Mutating a minibinder against a Streptomyces DUF3846 protein

The surface that this binder covers, on a DUF3846 domain-containing protein from Streptomyces, consists mainly of a short strand and several nearby loops. It offers exposed aromatic rings, an acidic side chain and backbone groups available for hydrogen bonding. All structures and binding effects described here were computed, not measured, and however plausible they remain predictions.

Target sequence: MTTSPSALLVTPLPFMPTKSTPTTGSAPLDLPRSEQHAWITQQVGGWADAATYHLQAVIHVHGNGVALGLQPNPVLWTLASAWRDRMLPYTLHGPAVITGPEDGNGRYTPLTPQMAAQTQQALQTATDWWLEHDFDIALWPTNPSSRLFAEAVTRTRAVL

Starting sequence of the 65-residue minibinder: RFSFEYYERIRKDLGGISKKDFDEAVRLAKKGNIDKALDILEKASKDPKKFAENLNRARIFLYSL

Predicted structure:
Amino acid sequence: MTTSPSALLVTPLPFMPTKSTPTTGSAPLDLPRSEQHAWITQQVGGWADAATYHLQAVIHVHGNGVALGLQPNPVLWTLASAWRDRMLPYTLHGPAVITGPEDGNGRYTPLTPQMAAQTQQALQTATDWWLEHDFDIALWPTNPSSRLFAEAVTRTRAVL
Amino acid sequence: RFSFEYYERIRKDLGGISKKDFDEAVRLAKKGNIDKALDILEKASKDPKKFAENLNRARIFLYSL
């Protein structure tokens, strides 16, 4: 029996050409608060910041991933920029868990179908872009491709 | 949204920011003035090296407000 996805796990895209695409996966949010938070910490690889770029979603990502040398995650940048309707002037790094907002008891909630669909669109958009362009997202937004990537971000928001 | 503990952790991670300067940066960020908010935090930091090491965390925080 399948239930609607409770959260999405988003891993970084490979740095150089690979034969695999980045994956998303369902996250088990039907856990007690402490176990849910421990699972998120495990996936993120350390203390996760609860980044919010949309009222109905939380991106759990290591806030200090740049200093730790974690791999850039262009899916997260694409999604966050689309949700803010603005290109973020910084990058997000490492794996992330994307959930709905906190329920007031310290537990994160499932993504709505709309938020999950936008996350999947951002994944597809960033993956297509990465495969078509060999660019260093750490140089964003000064990259010559920034205008085209901004259009890709806009397409993610079009999934309503 | 953000717990008191999380706010205190951010202030510490950014090299020690007075509550007055921190609250002003938060106010500006909520109005959309992220660049000015970040400038306030940078200038108010008591440990510029630690601020630089945690710059991305500051950006994530401010843009999440």

In the starting model, the binder's first helix laid Y6 and R9 against target W47. Its fourth helix supplied most of the interface, including a salt bridge from R57 to target D49 and the packing of R59, I60 and Y63 around target Y90. Each mutant was made from, and compared with, the best design up to that point, called the parent sequence. Mutations always refer to the binder, and target residues are marked as such.

For this binder, R1M, F2H and N56H together were predicted to help binding. In the N-terminal loop, F2 had only grazed target A50, whereas H2 hydrogen-bonded to its backbone and rested against target T52. In the fourth helix, H56 kept the asparagine's contacts with target V66 and T91, adding a hydrogen bond to the backbone of target G63 and packing against target Y90. M1 just brushed target T52. Histidine, a ring that can also hydrogen-bond, may suit such exposed backbone, though this mutant alone could not apportion the credit. All three mutations were carried forward.

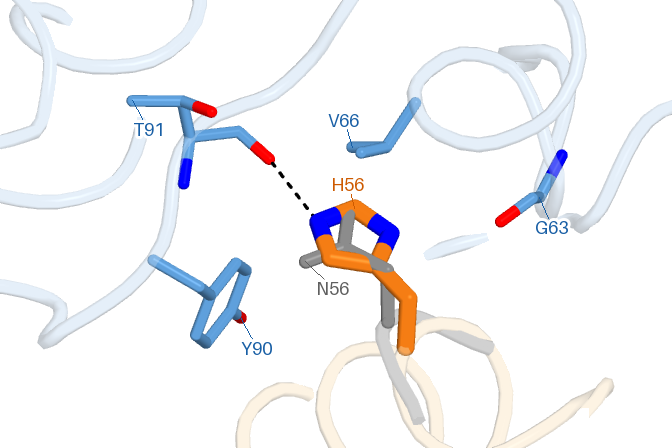
N56H, with the old side chain in gray, the new one in orange, and target G63, V66, Y90 and T91 in blue. The close-ups each come from a single predicted structure, whose polar contacts are dashed; only those that persist from model to model count as bonds in the text.

When H2Y, R59L and L65V were assessed, the mutant was predicted to perform about like the parent sequence. Y2 hydrogen-bonded to the backbone of target A50 and T52. In the fourth helix, L59 stayed against target Y90 but lost the arginine's hold on target P89, while the terminal V65 kept a backbone hydrogen bond to target R84. Gains and losses may have cancelled, and the parent sequence was kept.

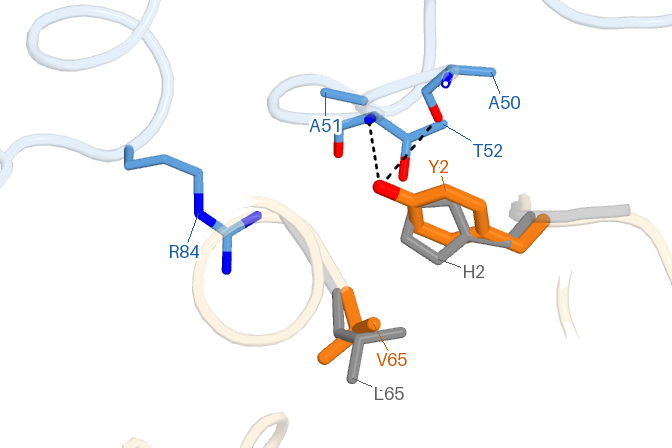
H2Y and L65V with target A50, A51, T52 and R84.

When it came to H2R, predicted binding got worse. The arginine formed a salt bridge with target E102 but gave up the histidine's contacts with target A50 and T52. An exposed ion pair competes with water, and this one apparently did not repay the lost fit.

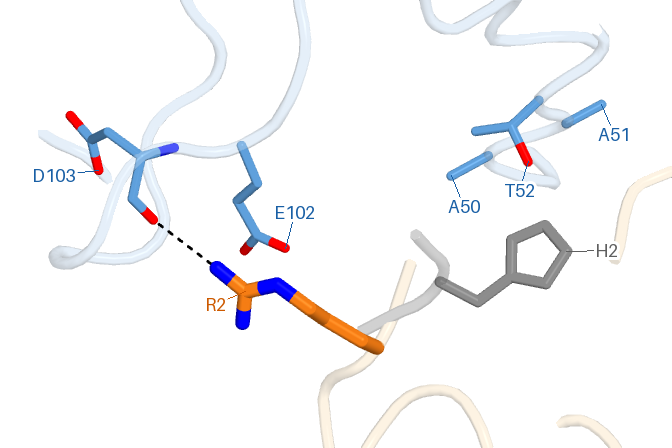
H2R with target A50, A51, T52, E102 and D103.

Applied to the parent sequence, R57W strongly disfavored binding in the prediction. From the fourth helix, R57 had paired with target D49 and lain against target G63 and N64. The mutant could not be placed reliably, so its contacts are unknown, but a bulky, neutral tryptophan cannot replace that salt bridge.

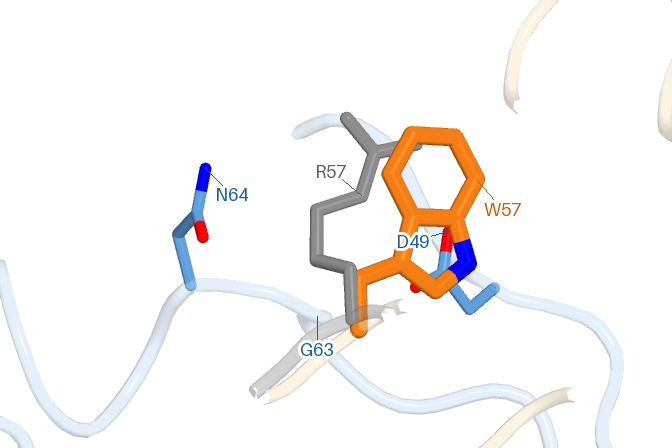
R57W, laid onto the earlier design's pose, with target D49, G63 and N64.

Bearing Y6F, the binder was expected to bind less strongly. In the first helix, Y6 had packed against target D49 and A50, while F6 touched only D49, and binder H56 lost contact with target Y90. Since only a hydroxyl was removed, that group may help seat the ring along the target's strand.

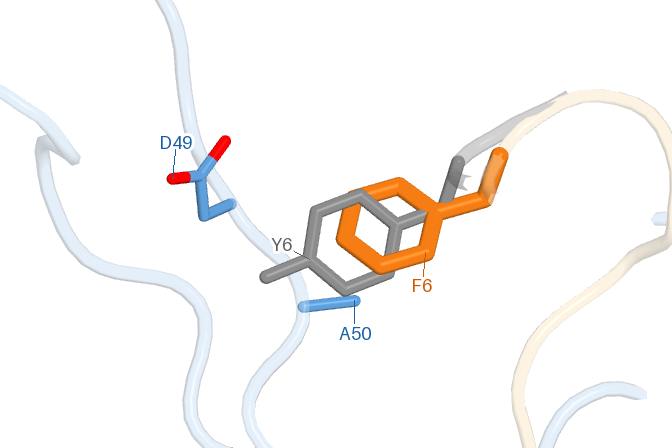
Y6F with target D49 and A50.

The combination of Y6R, I34E and R59V hindered modelled binding. E34, in the third helix, turned a faint contact with target R86 into a salt bridge. However, R6 lost the tyrosine's packing and scarcely reached target A50, and V59 kept target Y90 but let go of target P89. These losses may have outweighed the new charge pair.

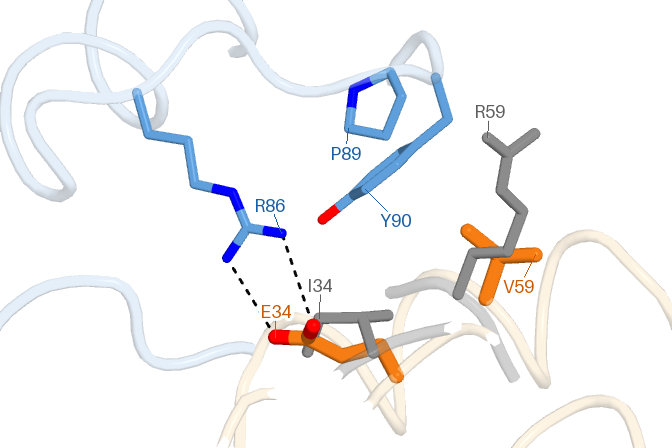
R59V and I34E with target R86, P89 and Y90.

The F4K mutant was predicted to outperform the parent sequence. Neither phenylalanine nor lysine at this first-helix position made a lasting contact with the target, so the contacts do not explain the gain. Lysine generally suits a solvent-facing site better, which is one possible reason. F4K joined the parent sequence.

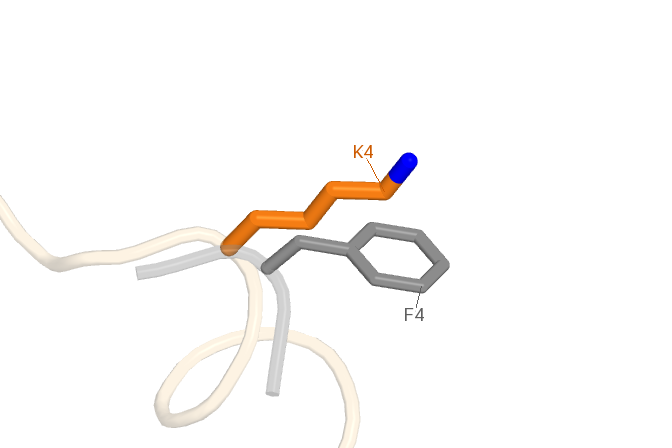
F4K, with no target residue close enough to be drawn.

With S3K, R9I and I60E, computed binding got far worse. In the parent sequence, S3 had lightly touched target E102, R9 had lain on target W47, and I60 had nestled against target G63, Y90 and L92. No trustworthy pose emerged for the mutant. Placing a carboxylate in the largely nonpolar site of I60 is a likely cost, though it was not tested alone.

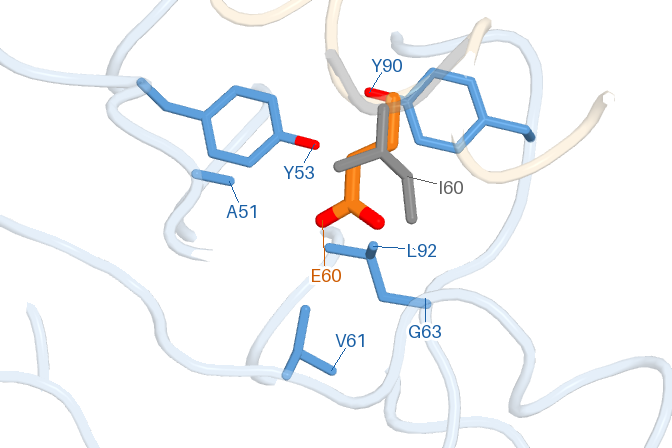
I60E, laid onto the earlier design's pose, with target A51, Y53, V61, G63, Y90 and L92.

Introduced together, E5D, R9L and Y63I were predicted to disfavor binding heavily. In the first helix, E5 had formed a salt bridge with target R33 and joined R9 against target W47. In the fourth, Y63 had spread across target L88, P89 and Y90. Each replacement is shorter and may fail to reach these partners, but the mutant's placement was too uncertain to tell.

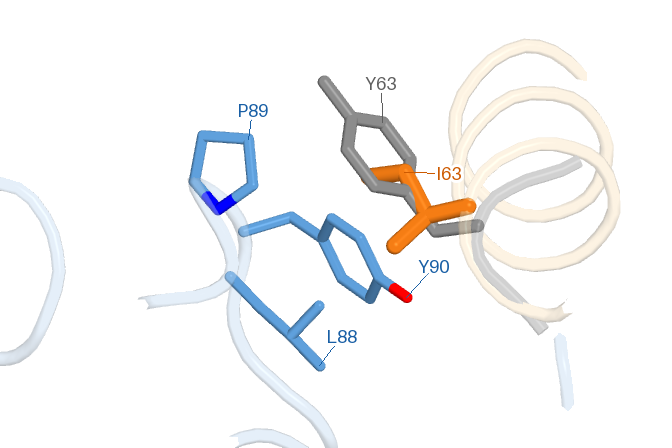
Y63I, laid onto the earlier design's pose, with target L88, P89 and Y90.

Carrying R59Q, the binder was predicted to bind much less strongly. Glutamine still touched target Y90 but lost the arginine's packing and backbone hydrogen bond with target P89. That loss may matter, yet leucine had given up the same contacts in a mutant with little net change. Either its companion mutations compensated, or a nonpolar side chain suits the target's ring better than an amide does.

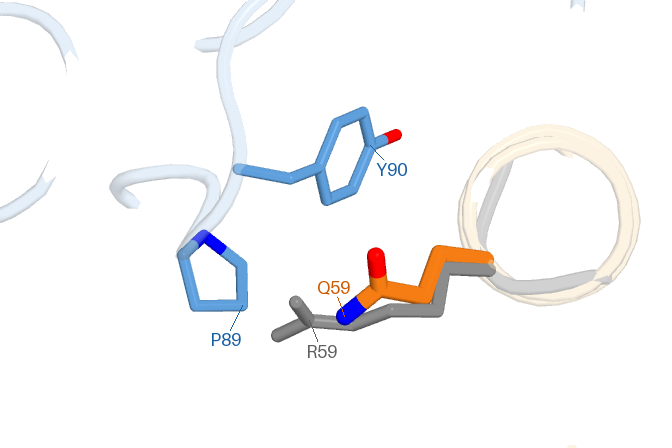
R59Q with target P89 and Y90.

For this binder, E5W, E53S and R59H greatly hindered predicted binding. W5 remained against target W47 but could not keep the salt bridge with target R33. S53, in the fourth helix, lost a marginal contact with target N64, and H59 retained target Y90 without target P89. Binder Y6 also came away from target D49, leaving several possible causes.

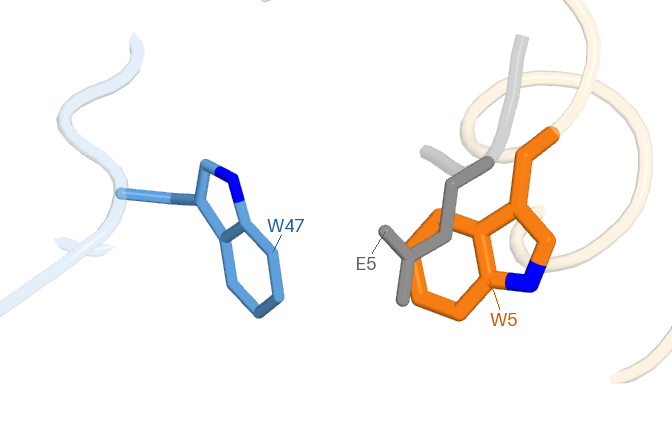
E5W, with the old binder laid onto the new pose, beside target W47.

On assessment, R9M fell far short of the parent sequence in predicted binding. Methionine packed against target W47 just as arginine had, so the contacts leave the drop unexplained. Arginine's charge may matter, perhaps through attraction to the face of the aromatic ring.

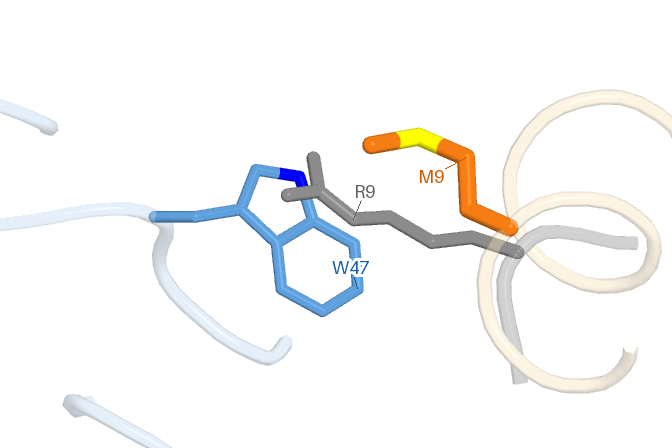
R9M with target W47.

As for M1G, H2Y and H56L, modelled binding got much worse. G1 lost the methionine's light contacts with target T52 and L55, while Y2 again hydrogen-bonded to the backbone of target A50 and T52. L56 packed against target G63, V66 and Y90, but its side chain could not make the histidine's hydrogen bonds to the backbone of target G63 and T91. Since H2Y had appeared in a neutral mutant, suspicion falls more on the other two mutations.

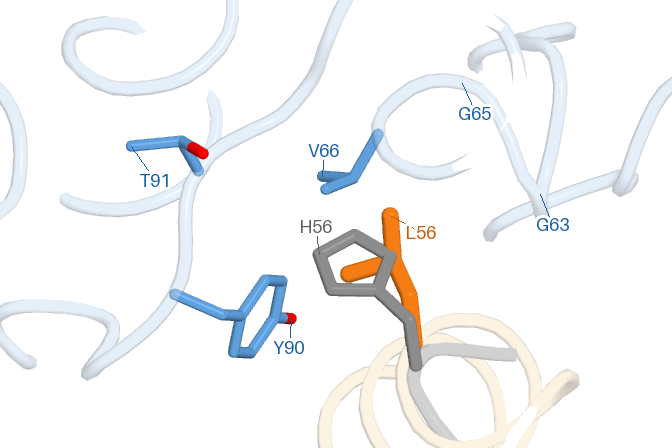
H56L with target G63, G65, V66, Y90 and T91.

Applied to the parent sequence, Y6R, I60L and L65V sharply disfavored computed binding. Y6 had rested on target D49 and A50, I60 had sat against target G63, Y90 and L92, and the backbone of L65 had bonded to target R84. The mutant yielded no dependable complex. Losing the ring at position 6 or changing the branching at position 60 could each be responsible, while L65V had earlier preserved its contact.

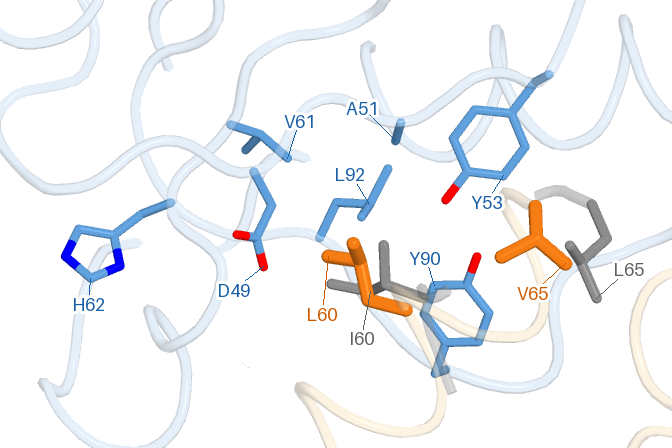
I60L and L65V with target D49, A51, Y53, V61, H62, Y90 and L92.

Bearing M1R, a return to the starting residue, the binder was expected to bind less strongly. M1 had brushed target T52 and L55, whereas R1 reached only T52, and neighboring binder H2 lost its packing on that threonine. This single reversal supports a contribution from methionine, possibly in helping H2 settle.

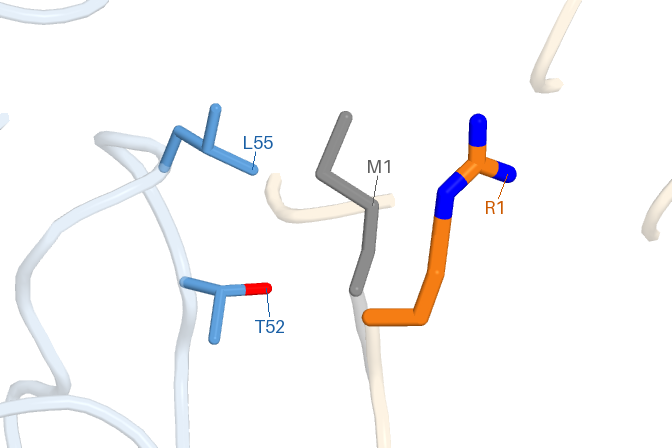
M1R with target T52 and L55.

Y6M was predicted to hinder binding severely. Methionine lost the tyrosine's contact with target D49 and hardly met target A50. Elsewhere, binder H2 lost its hold on target T52, and binder H56 its packing on target Y90. Together with the milder loss from phenylalanine, this suggests that both the ring and the hydroxyl of tyrosine count.

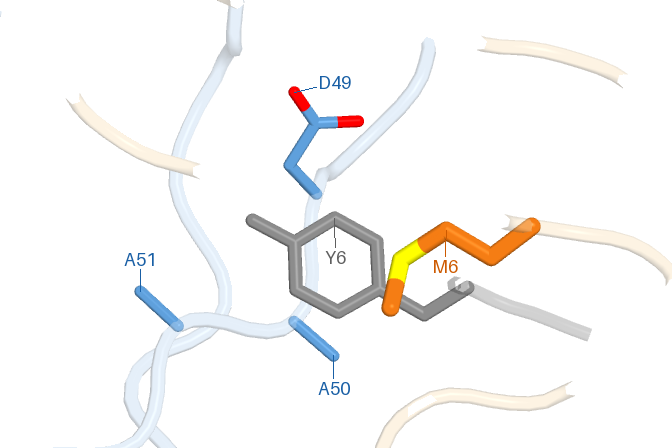
Y6M with target D49, A50 and A51.

The best design overall carried R1M, F2H, F4K and N56H. It was predicted to bind far better than the starting design, and its interface was modelled with confidence.

Final sequence: MHSKEYYERIRKDLGGISKKDFDEAVRLAKKGNIDKALDILEKASKDPKKFAENLHRARIFLYSL

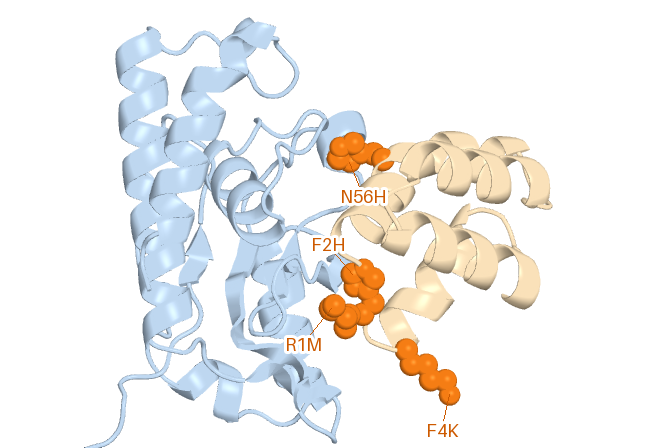
The final complex, with the target in pale blue, the binder in pale orange and the side chains that differ from the start as orange spheres.

Against this target, the predictions favor a fourth helix that combines packing with hydrogen bonds to exposed backbone. They favor histidine at binder position 56, reaching target G63 and T91, arginine at 57 for target D49, and arginine at 59 for target P89 and Y90. Binder I60 and Y63 supply nonpolar and aromatic packing around target Y90 and appear worth keeping, although both were changed only alongside other mutations.

Near the binder's N-terminus, the predictions favor methionine over arginine at position 1, a hydrogen-bonding ring at 2 beside target T52, and lysine over phenylalanine at 4, outside the interface. They also favor tyrosine at 6 against target D49 and A50, arginine at 9 on target W47 and, less certainly, glutamate at 5 opposite target R33. They argue against removing the interface arginines, replacing Y6, putting a charge in the site of I60, or trading close packing for a peripheral salt bridge.